The nanobody covers two helical stretches and a greasy N-terminal segment of its target, ribosome maturation factor RimP from a Flavobacteriales bacterium.

Target sequence: MPPLLLSILMLNKETLIQLVGDYICENESIFLVYLNISKSNQIEILIDSFDGINIKNCISLSRYIESFLDRDVCDFSLQVASAGLSEPFKVFKQYKKNIGKCVNVFLKTGQELIGKMIDAEEGKGIILETSANKKEGKKKIKIIEQQSLSFDKIDKTKIVISF

Starting nanobody: QVQLQESGGGVVGPGGSLRLACAFSGRPISRFMMAWFRQTPGEERDFVAAILRGTGFTSYGDFVEGRFTITRDNAKNTVNLQMNFLKPEDTADYYCAAYEFNPDGDSSLYWGQGTQVTVSS

A model of the two together, with the target as the first chain:
Amino acid sequence: MPPLLLSILMLNKETLIQLVGDYICENESIFLVYLNISKSNQIEILIDSFDGINIKNCISLSRYIESFLDRDVCDFSLQVASAGLSEPFKVFKQYKKNIGKCVNVFLKTGQELIGKMIDAEEGKGIILETSANKKEGKKKIKIIEQQSLSFDKIDKTKIVISF
Amino acid sequence: QVQLQESGGGVVGPGGSLRLACAFSGRPISRFMMAWFRQTPGEERDFVAAILRGTGFTSYGDFVEGRFTITRDNAKNTVNLQMNFLKPEDTADYYCAAYEFNPDGDSSLYWGQGTQVTVSS
Repeated sequence: MPPLLLSILMLNKETLIQLVGDYICENESIFLVYLNISKSNQIEILIDSFDGINIKNCISLSRYIESFLDRDVCDFSLQVASAGLSEPFKVFKQYKKNIGKCVNVFLKTGQELIGKMIDAEEGKGIILETSANKKEGKKKIKIIEQQSLSFDKIDKTKIVISF
Repeated sequence: QVQLQESGGGVVGPGGSLRLACAFSGRPISRFMMAWFRQTPGEERDFVAAILRGTGFTSYGDFVEGRFTITRDNAKNTVNLQMNFLKPEDTADYYCAAYEFNPDGDSSLYWGQGTQVTVSS
């Protein structure tokens, strides 16, 4: 890699986002979940995929980004990993990926709701389907309710991992 | 076989404009990050502008100061550099470059032969 090419891209968050986007264009199912660069040039990138993510995707993206950088010009560390299942959703595409699945929604009020997320709309919110059993005499009746939850009322959302 | 041919250089007065073109052949230009560099005698090549292959994100050298615009035409297999408000210090040989990343092997960097831009009072 000629030194001149390696000096053309400033090492900052905007440039890194563009490099990730440039890589992702050829891998339609992959999307960026998280990107950060610290004051000491410690770079953390999390990706996910609608089709499932594997270590080869992370390695290939890491190599792509490094091909534009030179450790002889600046110090950096680069970690590219898949988003964890136990972590809260960070981007709308994680909501979209998980439509039809059970989620745990933590509201800003402190209330916790568990249900099936049946729809999600970017910039607006989700539709959560909950169920409860109600006694009517000696019978149990399953009550299914749907509620719209706007994103501005949601603190965090996690996938429910069941056995 | 990949080939790059620059054109559009010439002599212009201060404040003038030139449009450089780079004809790319052998393979689709959309597979490459395209860039322009410039060089004055006795100096290393200096970065002018780049355009990423996928997103079309552009980056410019600090000295450009908003005066130049890189564009790519995938249908014509060309990349262009529109240079406005030219200054005497923009006088240089301008080179087109193409970069192809290969995750499974050696990446490749290709250079054109250059086109001269002279800005004289």

All structures and binding verdicts here come from computation, not measurement. Numbering is sequential along each chain, and edits always belong to the nanobody.

At the start, CDR2 lies against target Q18, L19, D22 and E26, while CDR3 meets target R63, Y64, S67 and F68. Each step edits the parent, the best design so far.

Q: What does N102→Q do in CDR3?

A: It is predicted to be neutral and is not kept. Neither amide holds a lasting contact with the target.

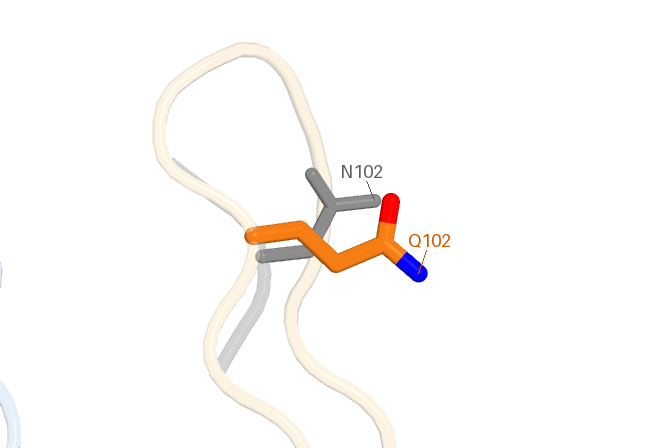
N102→Q, with the old side chain gray and the new one orange; target residues, blue elsewhere, are too distant to draw. Here and below, any dashes link polar atoms that lie close in one sampled model; the text follows the consensus of the predictions, so the two can differ.

Q: How does G54→A fare in CDR2?

A: It is expected to enhance affinity and becomes the parent. Alanine retains the backbone hydrogen bond to target D22 and also packs against that residue, suggesting that the methyl fills spare room. Nanobody T55 gains a hydrogen bond to D22, while R53 loses its salt bridge there.

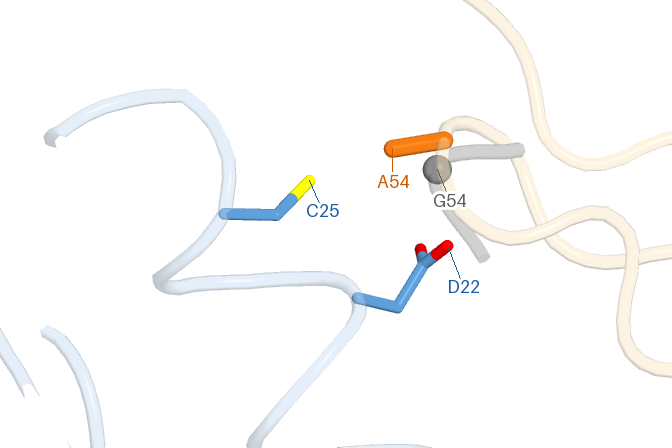
G54→A beside target D22 and C25.

Q: What follows from L52→N and R53→K in CDR2, with F101→L in CDR3?

A: The set is predicted to be severely damaging and is dropped. In the parent, L52 rests against target Q18, L19 and D22, R53 pairs with E26, and F101 lies along R63, Y64 and S67. The variant cannot be placed reliably, and no single edit can be blamed.

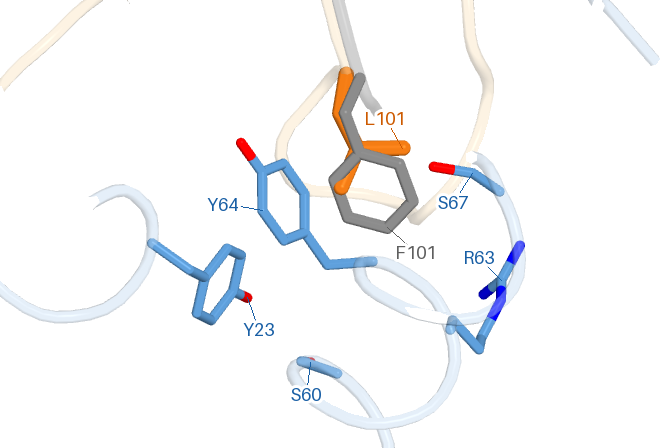
F101→L overlaid on the parent's pose, near target R63, Y64 and S67.

Q: What about R53→M in CDR2, with Y99→L and P103→N in CDR3?

A: This ranks far lower, so the parent stays. The edits remove the charge facing target E26 and the tyrosine that touches L4 and F68 and hydrogen-bonds to S67. They also replace a rigid proline whose backbone bonds to target R63. With no dependable pose, the cause is unresolved.

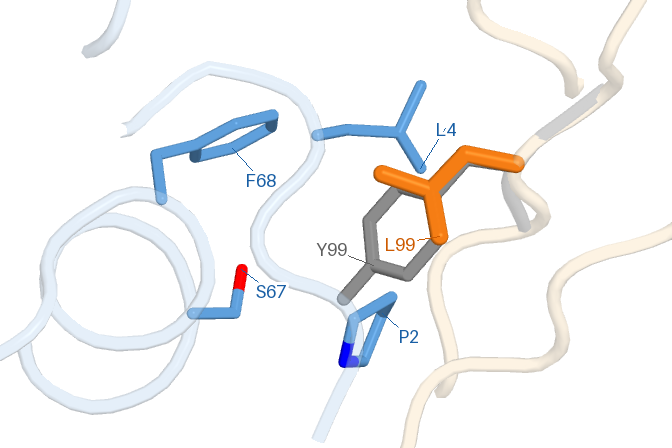
Y99→L overlaid on the parent's pose, near target L4, S67 and F68.

Q: What does L52→R do alone?

A: It is predicted to destabilize the complex greatly and is discarded. No convincing pose emerges. The leucine's berth against target Q18, L19 and D22 probably needs a compact nonpolar group, despite the nearby acid.

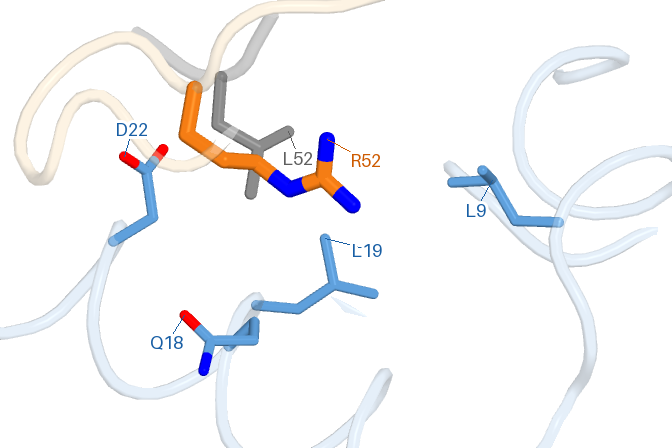
L52→R with target L9, Q18, L19 and D22.

Q: How do S59→R in CDR2 and Y99→T and F101→A in CDR3 fare?

A: They are expected to reduce affinity and are left behind. The pose shifts, and R59 reaches target L9 and T15, where serine only grazed I8. T99 keeps target F68 but loses L4 and S67, while A101 touches Y64 and F68 but no longer R63 or S67. Losing two aromatic rings may outweigh the gains.

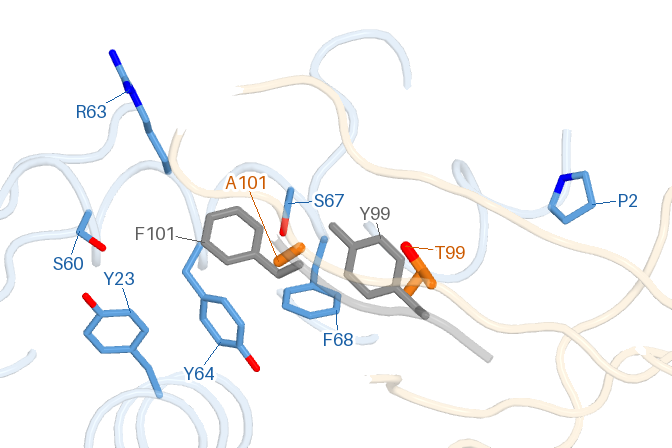
F101→A and Y99→T near target R63, Y64, S67 and F68.

Q: What happens with L109→D in CDR3?

A: It is predicted to be tolerated, without displacing the parent. Aspartate gives up the leucine's packing against target P2 and L4, so those contacts seem dispensable in this parent.

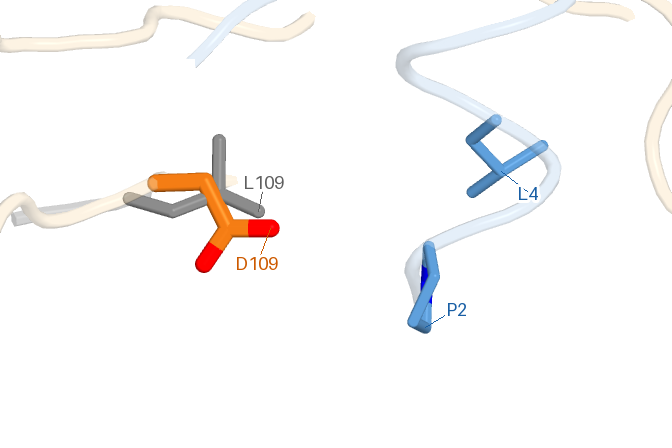
L109→D near target P2 and L4.

Q: And M33→P in CDR1?

A: This edit is predicted to stabilize the complex and is carried forward. Proline keeps target F68 and releases L4. Nanobody A50, L52 and R53 gain packing against target I8, F68 and D22 respectively, although T55 loses its hold on D22. A shorter, still nonpolar residue may let its neighbors settle closer.

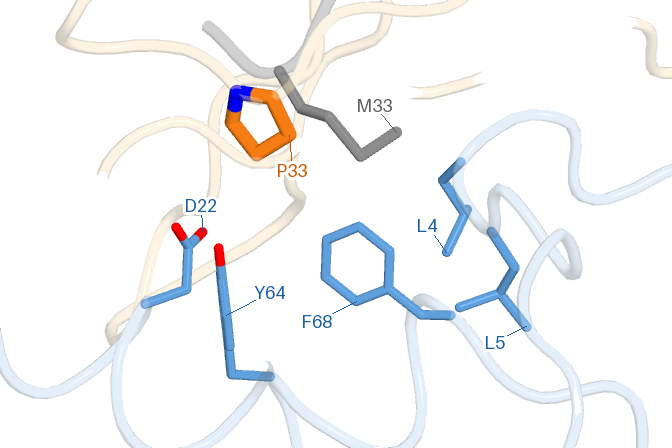
M33→P with target L4, Y64 and F68.

Q: What is the effect of R53→L?

A: It is predicted to be strongly deleterious, and arginine stays. Leucine retains the backbone bond and packing with target D22, but loses the salt bridges to D22 and E26 and the contact with C25. Neighboring L52 also loses packing. This acidic patch appears to prefer a positive side chain.

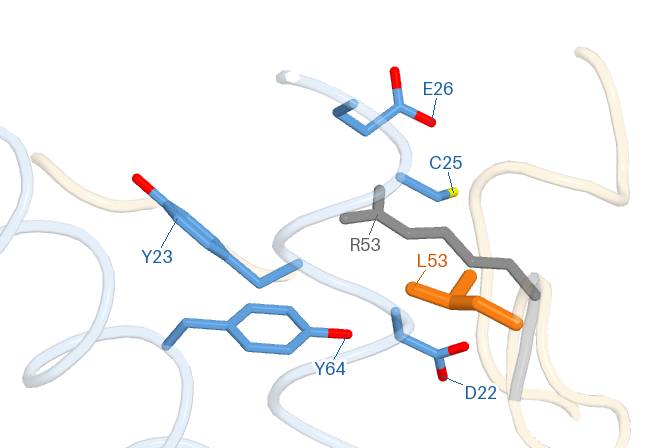
R53→L beside target D22, C25 and E26.

Q: What comes of L52→N and T55→M in CDR2, with Y99→F in CDR3?

A: The trio ranks far lower and is set aside. Position 52 turns polar, and the hydroxyls available to bond with target Q18 and S67 disappear. There is no trustworthy pose to show which matters most.

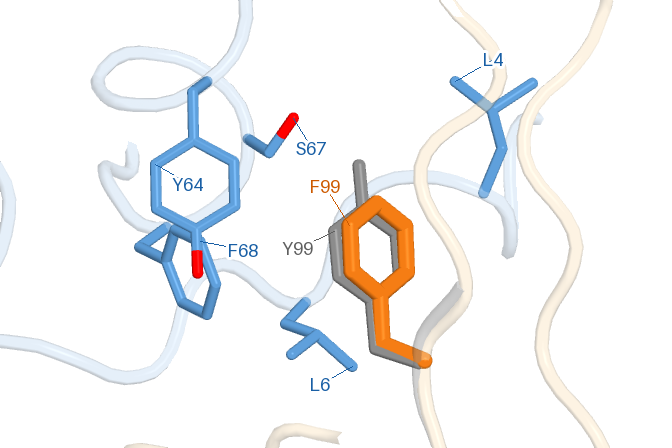
Y99→F overlaid on the parent's pose, near target L6, S67 and F68.

Q: How does R53→K fare alone?

A: The swap is predicted to be neutral, leaving the parent unchanged. Lysine keeps the salt bridge to target D22, loses the one to E26 and hydrogen-bonds to Y64. Set beside the leucine result, this suggests that charge matters more than arginine's shape.

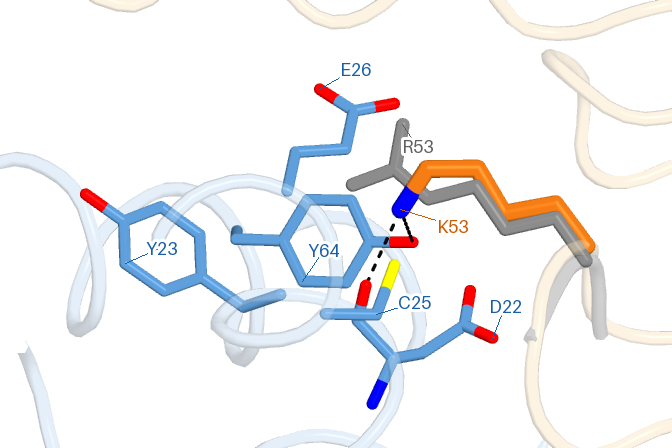
R53→K with target D22, E26 and Y64.

Q: What do L52→Q and S59→T in CDR2 do with G105→P in CDR3?

A: They are expected to reduce affinity sharply and are dropped. In the parent, L52 packs against both target helices, S59 bonds to the backbone of target I8, and the G105 backbone bonds to R63. The variant's placement is uncertain. A polar residue at 52 is again a suspect, though proline could also distort CDR3.

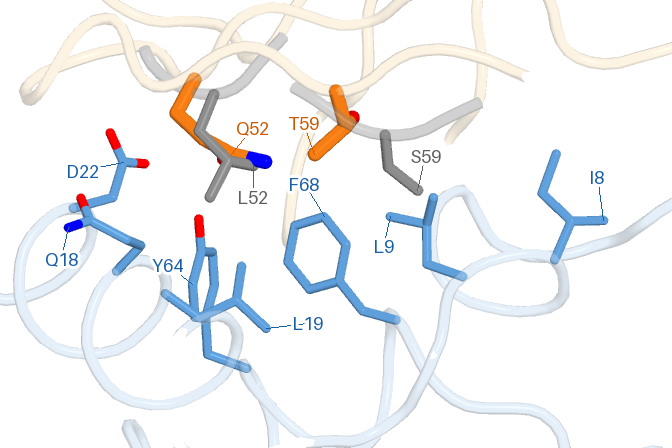
L52→Q and S59→T near target I8, Q18, L19 and F68.

Q: What does P33→N do in CDR1?

A: It ranks lower, so proline remains. Packing against target F68 gives way to a hydrogen bond with Y64, and the pose shifts. Methionine and proline both touch F68, suggesting that a nonpolar group suits this spot.

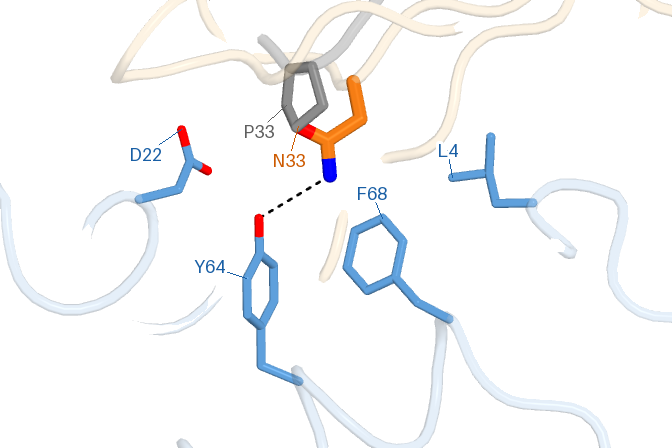
P33→N near target Y64 and F68.

Q: What results from A35→I in CDR1, together with R53→K and N102→Q?

A: The combination is predicted to be advantageous, and all three edits enter the parent. Where alanine had no lasting contact, isoleucine reaches the hydrophobic target residues L6 and I8. K53 holds target D22 without a salt bridge, and Q102 loses a backbone bond to R63. Those two edits were each neutral in earlier parents, so I35 is a plausible contributor, but it is not tested alone.

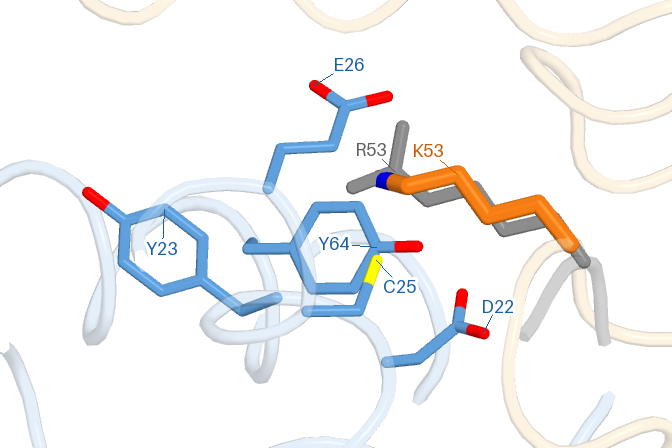
R53→K beside target D22, C25 and E26.

Q: How about I35→Q in CDR1, with G105→S and S107→E in CDR3?

A: This is predicted to be highly damaging and is not adopted. Q35 loses target I8 and only brushes L6, E107 gives up serine's contact with L4, and position 105 still just skims R63. A looser fit to the greasy N-terminal segment may explain the drop.

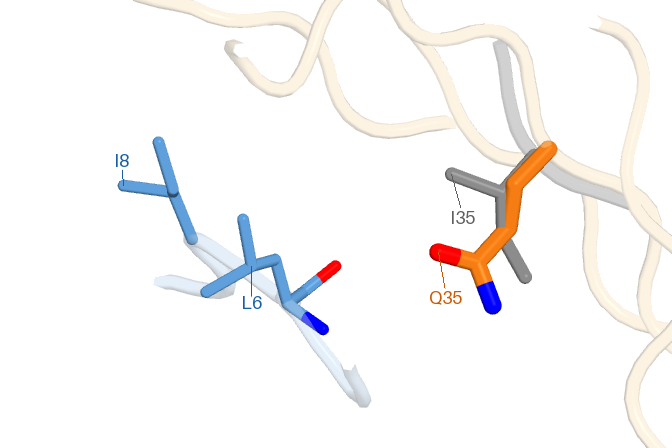
I35→Q with target L6 and I8.

Q: What does S108→N change in CDR3?

A: The design ranks about level, and the parent stands. Either side chain merely grazes target L4.

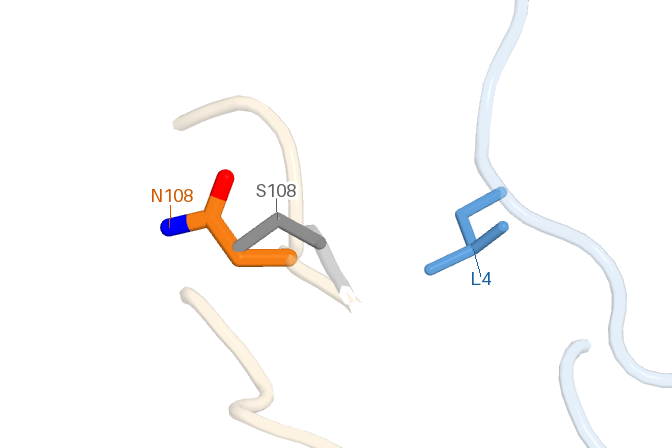
S108→N near target L4.

Q: What happens when K53→R in CDR2 joins P103→L and S107→H in CDR3?

A: They are predicted to destabilize the complex markedly and are not kept. Arginine restores salt bridges to target D22 and E26, and H107 still touches L4. However, the backbone bond at 103 moves from target R63 to S60, and nanobody L52 loses target L19. Since arginine served earlier parents, the CDR3 edits are the likelier cause, perhaps by reshaping the loop.

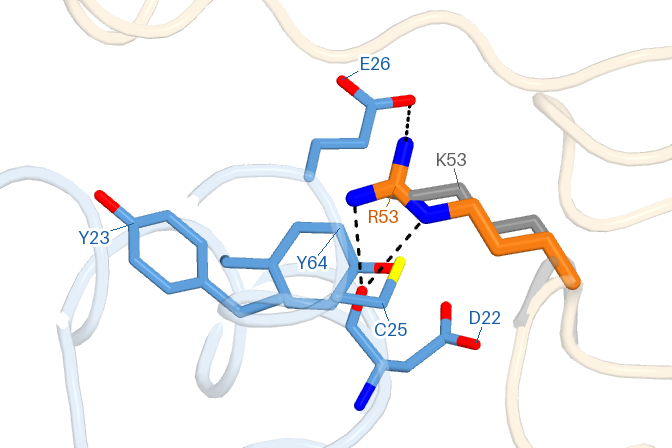
K53→R with target D22, C25 and E26.

The best design carries M33→P, A35→I, R53→K, G54→A and N102→Q. It ranks far higher than the start, and its interface is predicted with moderate confidence.

Final nanobody: QVQLQESGGGVVGPGGSLRLACAFSGRPISRFPMIWFRQTPGEERDFVAAILKATGFTSYGDFVEGRFTITRDNAKNTVNLQMNFLKPEDTADYYCAAYEFQPDGDSSLYWGQGTQVTVSS

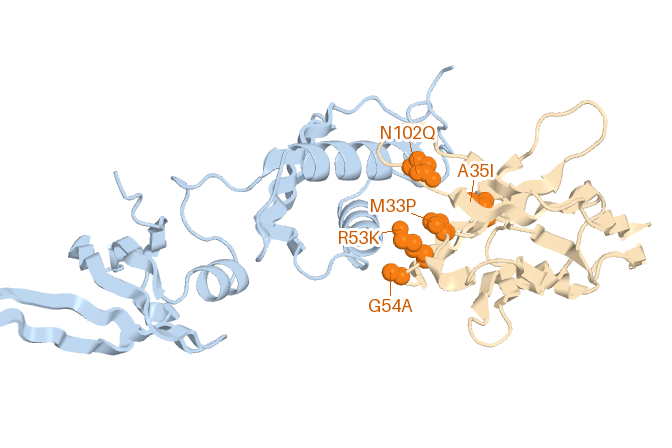
The final complex, with the target pale blue, the nanobody pale orange and the changed side chains as orange spheres.

Against this target, the predictions favor a nonpolar center: L52 against target L19 and F68, P33 against F68, and probably I35 against L6 and I8. Near target D22 and E26, they favor lysine or arginine at 53 and alanine over glycine at 54. Along the target helix from S60 to F68, they support keeping aromatic Y99 and F101 and rigid P103, though that evidence comes only from combined edits.

Nanobody positions 102, 108 and 109 tolerate the substitutions tried. The predictions argue against a polar or charged residue at 52, leucine at 53, asparagine at 33 and, less certainly, glutamine at 35.